# Side-chain variants of a minibinder against N-acetylmuramoyl-L-alanine amidase

Target, N-acetylmuramoyl-L-alanine amidase: MGRRIKHTSRDVEELSRLMLAEATGEGVQGMNMVGTVVSNRVEADCAPDFKGLRNIRHAIYQTIPGTGIPHFEPVLNGTLYTQRPKEADLQRARRLLNGHREPRSRMSLWFFNPSPGKRFRAPCTQTMPRSPMTTFDFAHKNHCFYVAVPGYCPEFYR

Starting minibinder, 64 residues: DRFAFFFIFFARMAENAKSEEELRRIFERTKRRIREVIDSEEELRLALRLLRRAFDYYMRKLRR

A model of the two together, with the target as the first chain:
Amino acid sequence: MGRRIKHTSRDVEELSRLMLAEATGEGVQGMNMVGTVVSNRVEADCAPDFKGLRNIRHAIYQTIPGTGIPHFEPVLNGTLYTQRPKEADLQRARRLLNGHREPRSRMSLWFFNPSPGKRFRAPCTQTMPRSPMTTFDFAHKNHCFYVAVPGYCPEFYR
Amino acid sequence: DRFAFFFIFFARMAENAKSEEELRRIFERTKRRIREVIDSEEELRLALRLLRRAFDYYMRKLRR
């Protein structure tokens, strides 16, 4: 169980849209894993990358400072806004905001889909070269999930 | 979240760069990774434009 994130019905809808846009092809568990990562960022509230995320919308719409580039591709390309969540999708997002976490991604702060662009189907450790802040943790279908290296975000990893 | 991941990764390394030369090396390395991953010419062009914007921001910050 994670910490409850204070939320409105709009927050539930927007998280469900991100989960759909990022992970519809990964099944219900994969959508929960992705939603758990977004929830973890708010719960972590840690420097250098996730300090001051007071609600789920802050995490969903977070941009890289000074550049305006969103952290999540569905925000950038607009696919967030074309999702049509059903009641089950809303309930999944609501459970996460109420403190449920998908156990496998409970400590994950990043995910990456090395989708078939240049057909690089390399293992997750090869598609995410030397990151000074992330360590590969596990894969679920087409998504790779990452935790922070020791020393980054220590408050979340205690 | 392939696309945004490059820019989050770049930003973290760029924030810790101690010289213009180091920042340029990080920029060129990230550009190579983008070219290896993004197959669509349209998406590639957009990604490289956004990376240049991020690079210019960190270069200005470093020069202050």
């Amino acid at each position: 169980m994670g910490r409850r994130i204070k939320h409105t019905s709009r927050d539930v809808e927007e998280l469900s849209r991100l989960m759909l846009a990022e992970a519809t092809g990964e099944g219900v568990q994969g959508m929960n894993m992705v939603g758990t990562v977004v929830s973890n960022r708010v719960e972590a509230d840690c420097a250098p990358d996730f300090k001051g995320l007071r609600n789920i919308r802050h995490a969903i719409y977070q941009t890289i400072p000074g550049t305006g580039i969103p952290h999540f591709e569905p925000v950038l390309n607009g696919t967030l806004y074309t999702q049509r969540p059903k009641e089950a999708d809303l309930q999944r997002a609501r459970r996460l905001l109420n403190g449920h976490r998908e156990p496998r991604s409970r400590m994950s702060l990043w995910f990456f889909n090395p989708s078939p662009g240049k057909r690089f189907r390399a293992p997750c450790t090869q598609t995410m070269p030397r990151s000074p802040m992330t360590t590969f943790d596990f894969a679920h279908k087409n998504h790779c999930f990452y935790v922070a290296v020791p020393g980054y975000c220590p408050e979340f990893y205690r | 979240d392939r696309f945004a991941f490059f820019f989050i990764f770049f930003a973290r390394m760029a924030e810790n760069a101690k010289s213009e030369e180091e920042l340029r090396r990080i920029f060129e390395r990230t550009k190579r990774r983008i070219r290896e991953v993004i197959d669509s010419e349209e998406e590639l062009r957009l990604a490289l434009r956004l990376l240049r914007r991020a690079f210019d921001y960190y270069m200005r910050k470093l020069r202050r």

The site combines a largely aromatic surface (target Trp110, Phe111, Phe112 and Tyr146), the acidic helix residues Glu22 and Glu73, and several loops. Helix 1 of the binder supplies most of the starting contacts. Helix 2 meets the target loop around Pro129, while helix 3 lies against target Leu76 and the loop from Pro65 to Ile69.

All structures and effects described here are computed predictions, untested by experiment.

## 1. Mutant D39Q

D39Q is predicted to leave binding essentially unchanged, so the starting design is kept. Asp39, in a binder loop, rests against target Lys118, whereas glutamine only grazes Lys118 and Phe120. Elsewhere, binder Phe9 gains contact with target Met133, and binder Asp1 loses its backbone hydrogen bond to target Glu22.

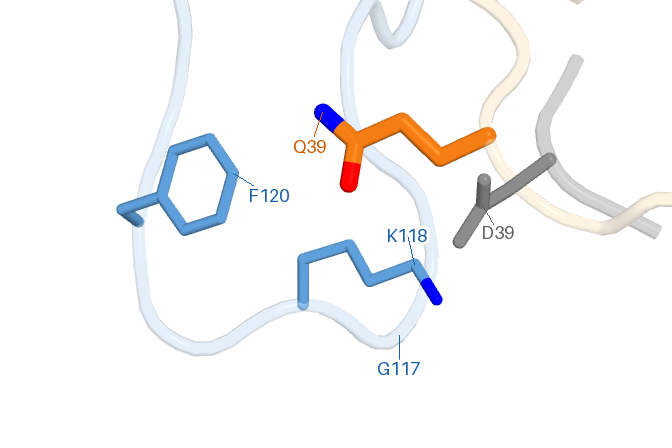
D39Q, with the old side chain in gray, the new one in orange, and target Gly117, Lys118 and Phe120 in blue. These views use one predicted model apiece and draw its polar contacts as dashes; some don't hold up in repeat predictions, and the text doesn't count them.

## 2. Mutant D1S

D1S is predicted to improve binding and is carried forward. The binder's N-terminal aspartate packs against target Phe72 and Phe111 but puts a negative charge beside Glu22. Serine gives up that packing, keeps the backbone-mediated hydrogen bonds with target Glu22 and Glu73, and adds a side-chain hydrogen bond to Glu22. Replacing a repelled carboxylate with a hydroxyl donor probably explains the gain.

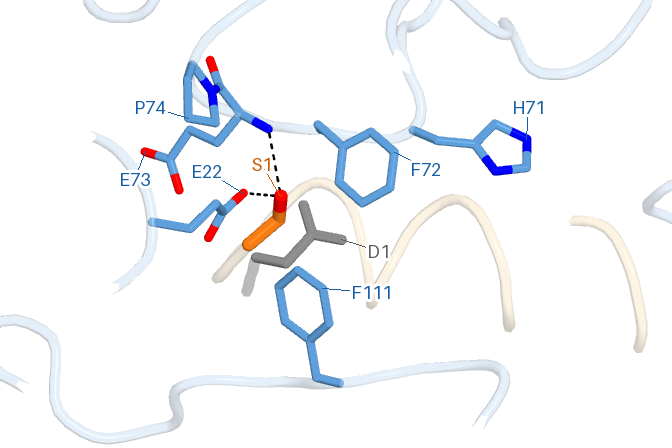
D1S with target Glu22, Phe72, Glu73 and Phe111.

## 3. Mutant Y57Q

Y57Q is computed to be unfavorable relative to the best design so far. Tyr57, on binder helix 3, lies against target Pro65, Gly66 and Thr67. The mutant cannot be placed reliably, so its contacts are unknown, but a flat ring plausibly covers this loop better than a flexible amide does.

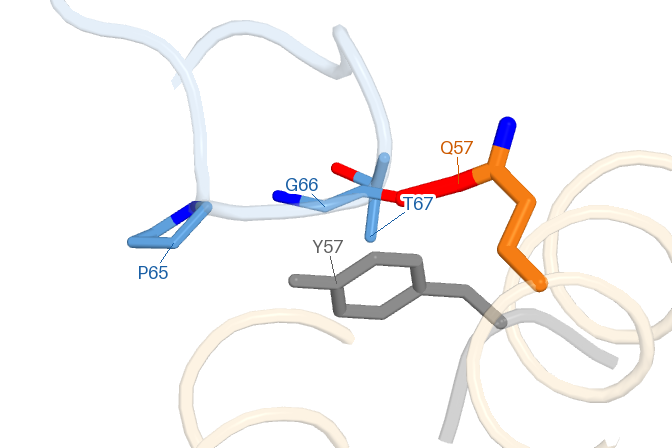
Y57Q with target Pro65, Gly66 and Thr67.

## 4. Mutant A4K

A4K is predicted to impair binding severely and is discarded. Ala4, on binder helix 1, sits against target His71, and the lysine mutant yields no dependable model of the complex. A long, charged side chain probably cannot fit where the methyl group does.

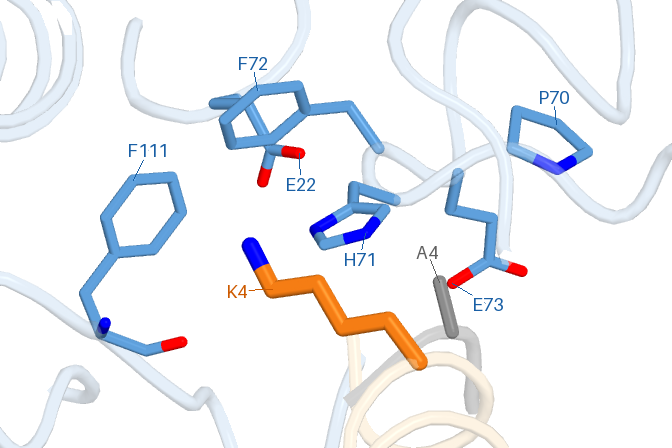
A4K with target Glu22, His71 and Glu73.

## 5. Mutant M13K

The calculation disfavors M13K. On binder helix 1, Met13 only brushes target Pro132, and lysine makes similarly marginal contact with target Arg130. Binder Arg33 also loses its packing against target Pro129. Added positive charge near Arg130 may be unwelcome, although such light contacts do not settle the cause.

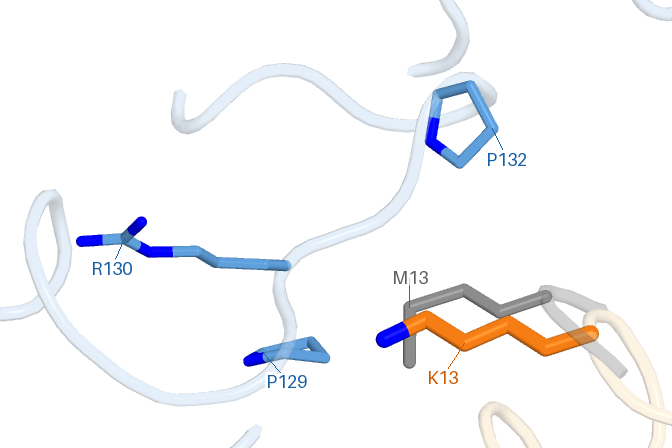
M13K with target Pro129, Arg130 and Pro132.

## 6. Mutant L50V

L50V is predicted to weaken binding and is not retained. Leu50, on binder helix 3, meets a hydrophobic patch formed by target Ile69 and Leu76. The mutant's binding arrangement is uncertain. Valine is shorter and less suited to a helix, and either property could be responsible.

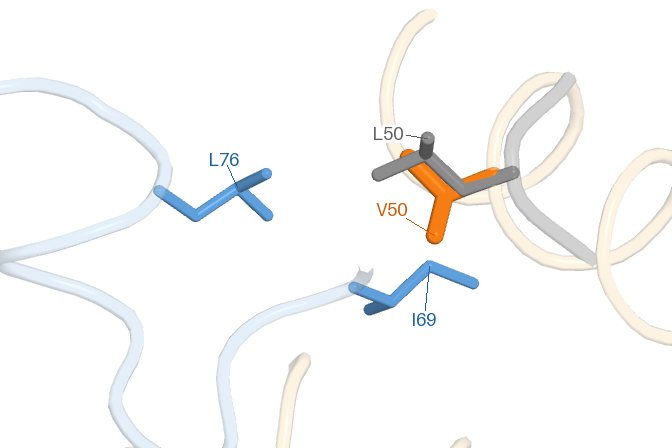
L50V with target Ile69 and Leu76.

## 7. Mutant I8M

I8M is predicted to be tolerated, without benefit, so isoleucine stays. Ile8, on binder helix 1, contacts target Ile64 and His71. Methionine preserves both contacts and also reaches target Trp110, suggesting that either hydrophobic side chain fills this space adequately.

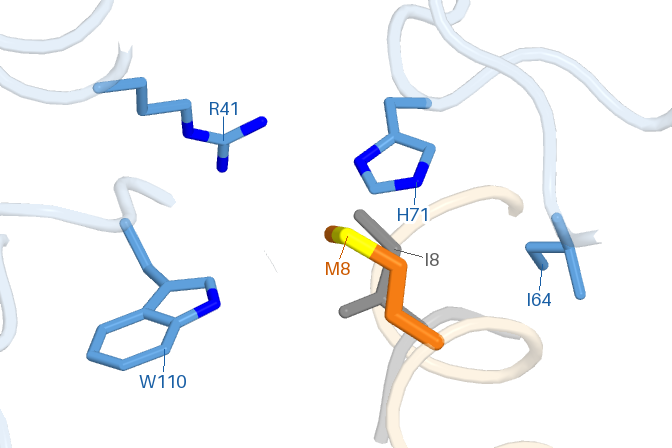
I8M with target Ile64, His71 and Trp110.

## 8. Mutant I8N

I8N is predicted to be damaging. Where isoleucine packs against target Ile64 and His71, asparagine merely skims these residues, Asp49 and Trp110. Binder Phe6 also loses contact with target Pro129, and binder Arg53 loses its hydrogen bond to the target Thr67 backbone. Together with I8M, this suggests that position 8 needs nonpolar bulk more than one exact shape.

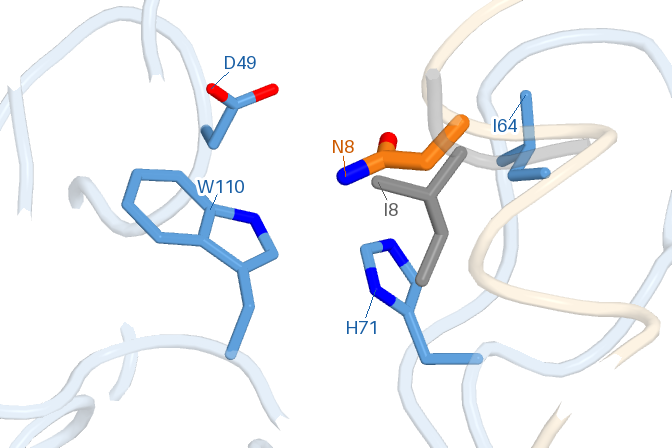
I8N with target Asp49, Ile64, His71 and Trp110.

## 9. Mutant R33E

R33E is predicted to strengthen binding and joins D1S in the best design so far. Arg33, on binder helix 2, hydrogen-bonds to the target Gln126 backbone and leans on Pro129. Glutamate instead packs against target Arg130. No salt bridge is modelled, but a negative charge plausibly suits this arginine-bearing loop better than a positive one.

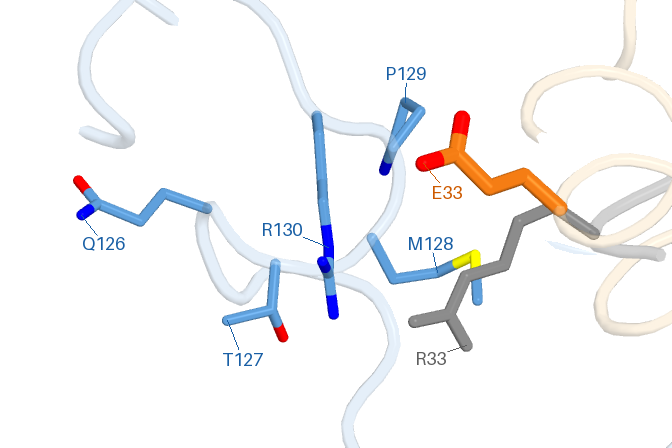
R33E with target Gln126, Pro129 and Arg130.

## 10. Mutant R12E

R12E is computed to be unfavorable. Arg12, on binder helix 1, forms a salt bridge with target Asp49 and contacts Met133. Glutamate keeps the Met133 contact but brings its own negative charge close to Asp49, so the likely cause is an attraction turned into a repulsion.

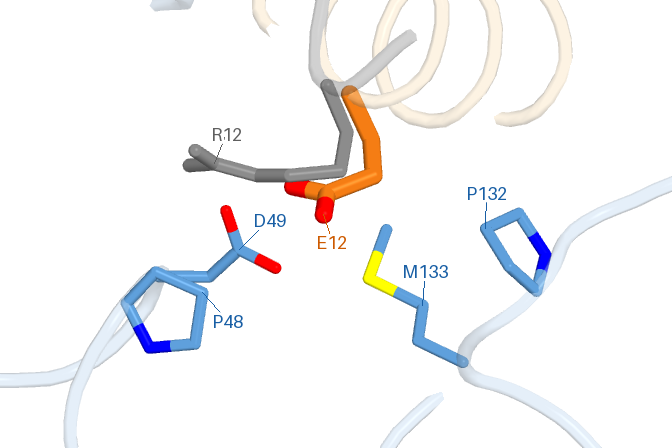
R12E with target Pro48, Asp49 and Met133.

## 11. Mutant R12F

R12F is predicted to impair binding, and arginine is retained. Phenylalanine lies against target Pro132 and Met133 but cannot pair with Asp49. Binder Phe9 also shifts from target Trp110 and Thr134 toward Arg130, and binder Val37 loses target Pro114. Both replacements of Arg12 remove the salt bridge, for which nonpolar packing apparently does not compensate.

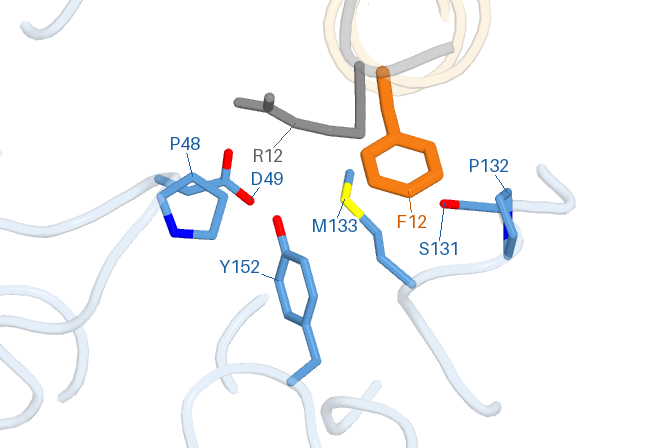
R12F with target Asp49, Pro132 and Met133.

## 12. Mutant I38N

I38N is disfavored by the calculation. Neither residue at this binder loop position touches the target consistently, so direct contacts do not explain the result. Elsewhere, binder Ser1 loses a backbone hydrogen bond with target Asn113 and binder Arg29 approaches the like-charged target Arg130, although binder Ala4 gains contact with target His71. Isoleucine may support the binder's own fold.

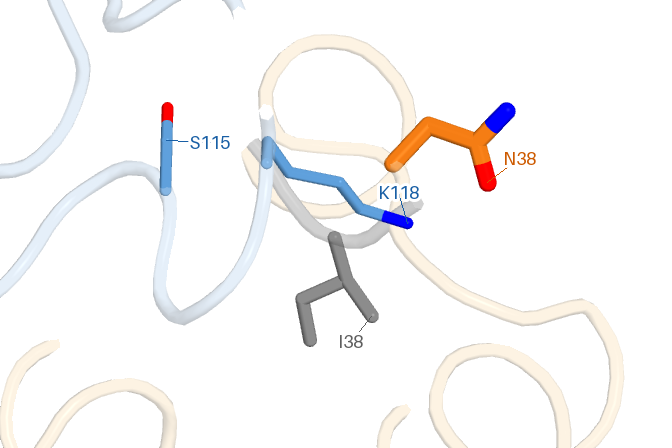
I38N with target Ser115 and Lys118.

## 13. Mutant D39E

D39E is computed to be neutral and is not adopted. Binder Asp39 now lightly touches target Ser115, Gly117 and Lys118, while glutamate grazes only Gly117. Lengthening the acidic side chain seems to matter little at such a loose contact.

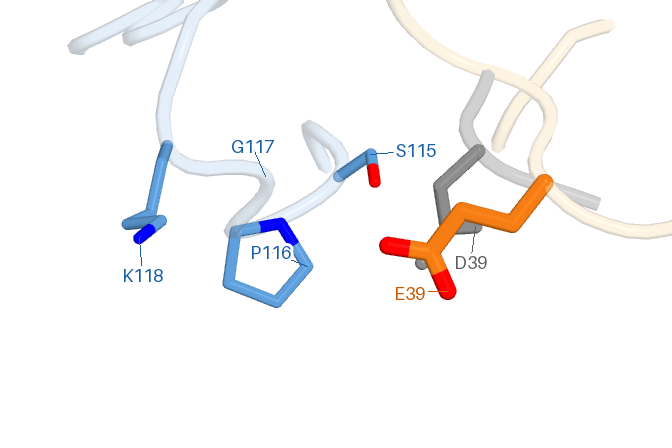
D39E with target Ser115, Gly117 and Lys118.

## 14. Mutant F9L

F9L is predicted to improve binding greatly and is carried forward. Phe9, on binder helix 1, contacts target Trp110, Ser131 and Thr134, whereas leucine settles against Pro129 and Ser131. The backbone of binder Ala4 gains a hydrogen bond to target Glu73, and binder Glu43 is no longer close to that acid. The smaller side chain may let the whole helix seat better.

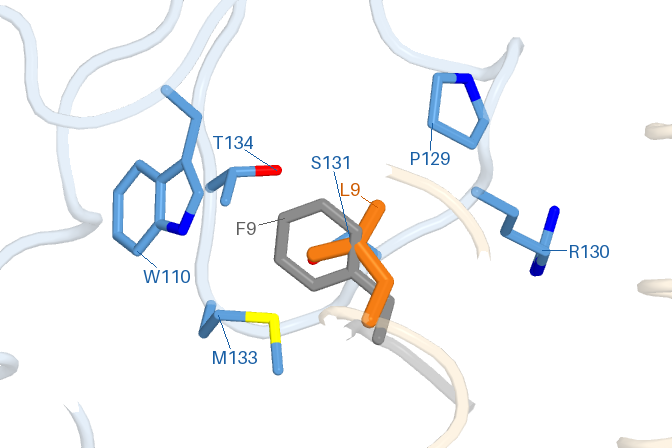
F9L with target Trp110, Pro129, Ser131 and Thr134.

## 15. Mutant D39Y

D39Y is predicted to be tolerated, leaving the best design so far unchanged. In this background binder Asp39 has no persistent partner on the target. Tyrosine packs against target Lys118, but contact with a flexible lysine at the edge of the site probably contributes little.

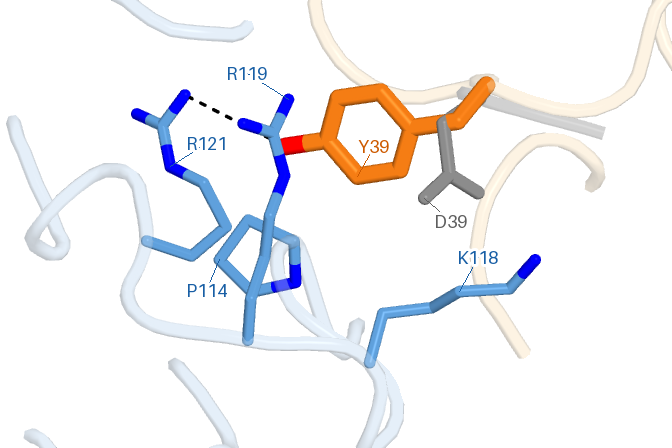
D39Y with target Pro114, Lys118, Arg119 and Arg121.

## 16. Mutant F7L

F7L is predicted to be advantageous and is kept. Phe7, on binder helix 1, rests on target Ile69, while leucine only just reaches Ile64 and Ile69. Binder Arg2 gains contact with target Pro114, although binder Glu43 again lies near target Glu73. These contacts do not clearly explain the gain; relief of crowding is one possibility.

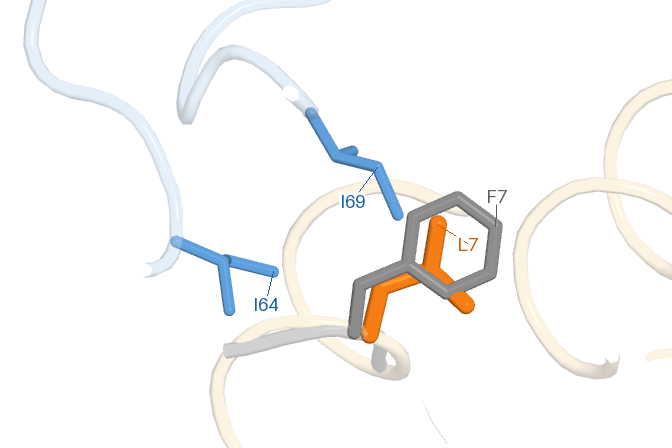
F7L with target Ile64 and Ile69.

## 17. Mutant D39S

D39S has no appreciable effect on predicted binding, so aspartate remains. Binder Asp39 here contacts target Gly117. Serine instead meets target Lys118 and hydrogen-bonds through its backbone to Ser115, while binder Phe5 gains target Thr134. As with the other changes at position 39, contacts rearrange without evident benefit.

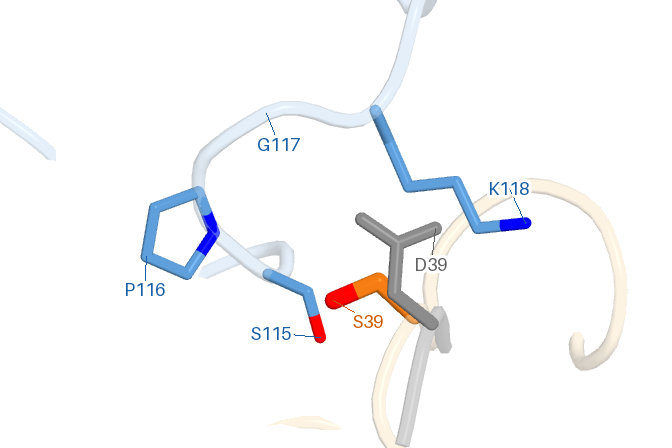
D39S with target Ser115, Gly117 and Lys118.

## Final design and preferences of the site

The best design overall combines D1S, F7L, F9L and R33E. The calculation strongly favors it over the start, and its interface is modelled with confidence.

Final sequence: SRFAFFLILFARMAENAKSEEELRRIFERTKREIREVIDSEEELRLALRLLRRAFDYYMRKLRR

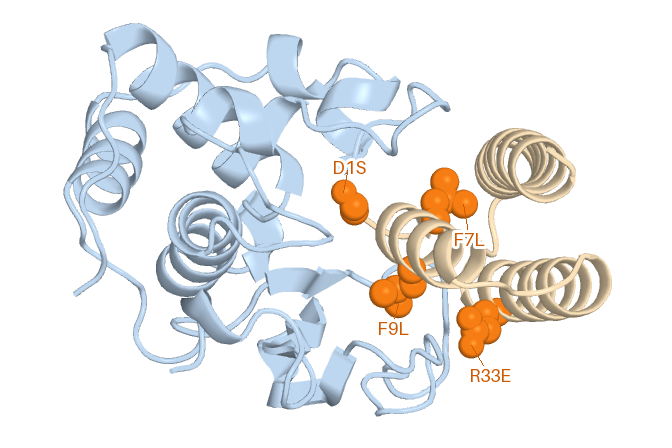
The final complex, with the target in pale blue, the binder in pale orange, and side chains that differ from the start as orange spheres.

The predictions favor an interface carried by the binder's N-terminus and helix 1. Position 1 suits a small, neutral hydrogen-bond donor facing target Glu22, while the backbone of binder residues 2 to 4 bonds to target Glu73. Binder Phe5 and Phe6 cover the surface around target Phe112 and Pro129, although neither is varied here. Along the same helix, the calculation favors a small residue at position 4, a hydrophobic one such as isoleucine or methionine at 8, leucine over phenylalanine at 7 and especially 9, and arginine at 12 to pair with target Asp49.

On the binder's other helices, glutamate is favored over arginine at position 33, near target Arg130. Leucine at 50 suits target Ile69 and Leu76, and tyrosine at 57 suits the target loop around Pro65. Binder position 39 accepts every residue tried.

The predictions argue against acidic side chains facing target Glu22 or Asp49, lysine at binder position 13 and above all at 4, shortening of binder Leu50, and polar amides in place of binder Ile8, Ile38 or Tyr57.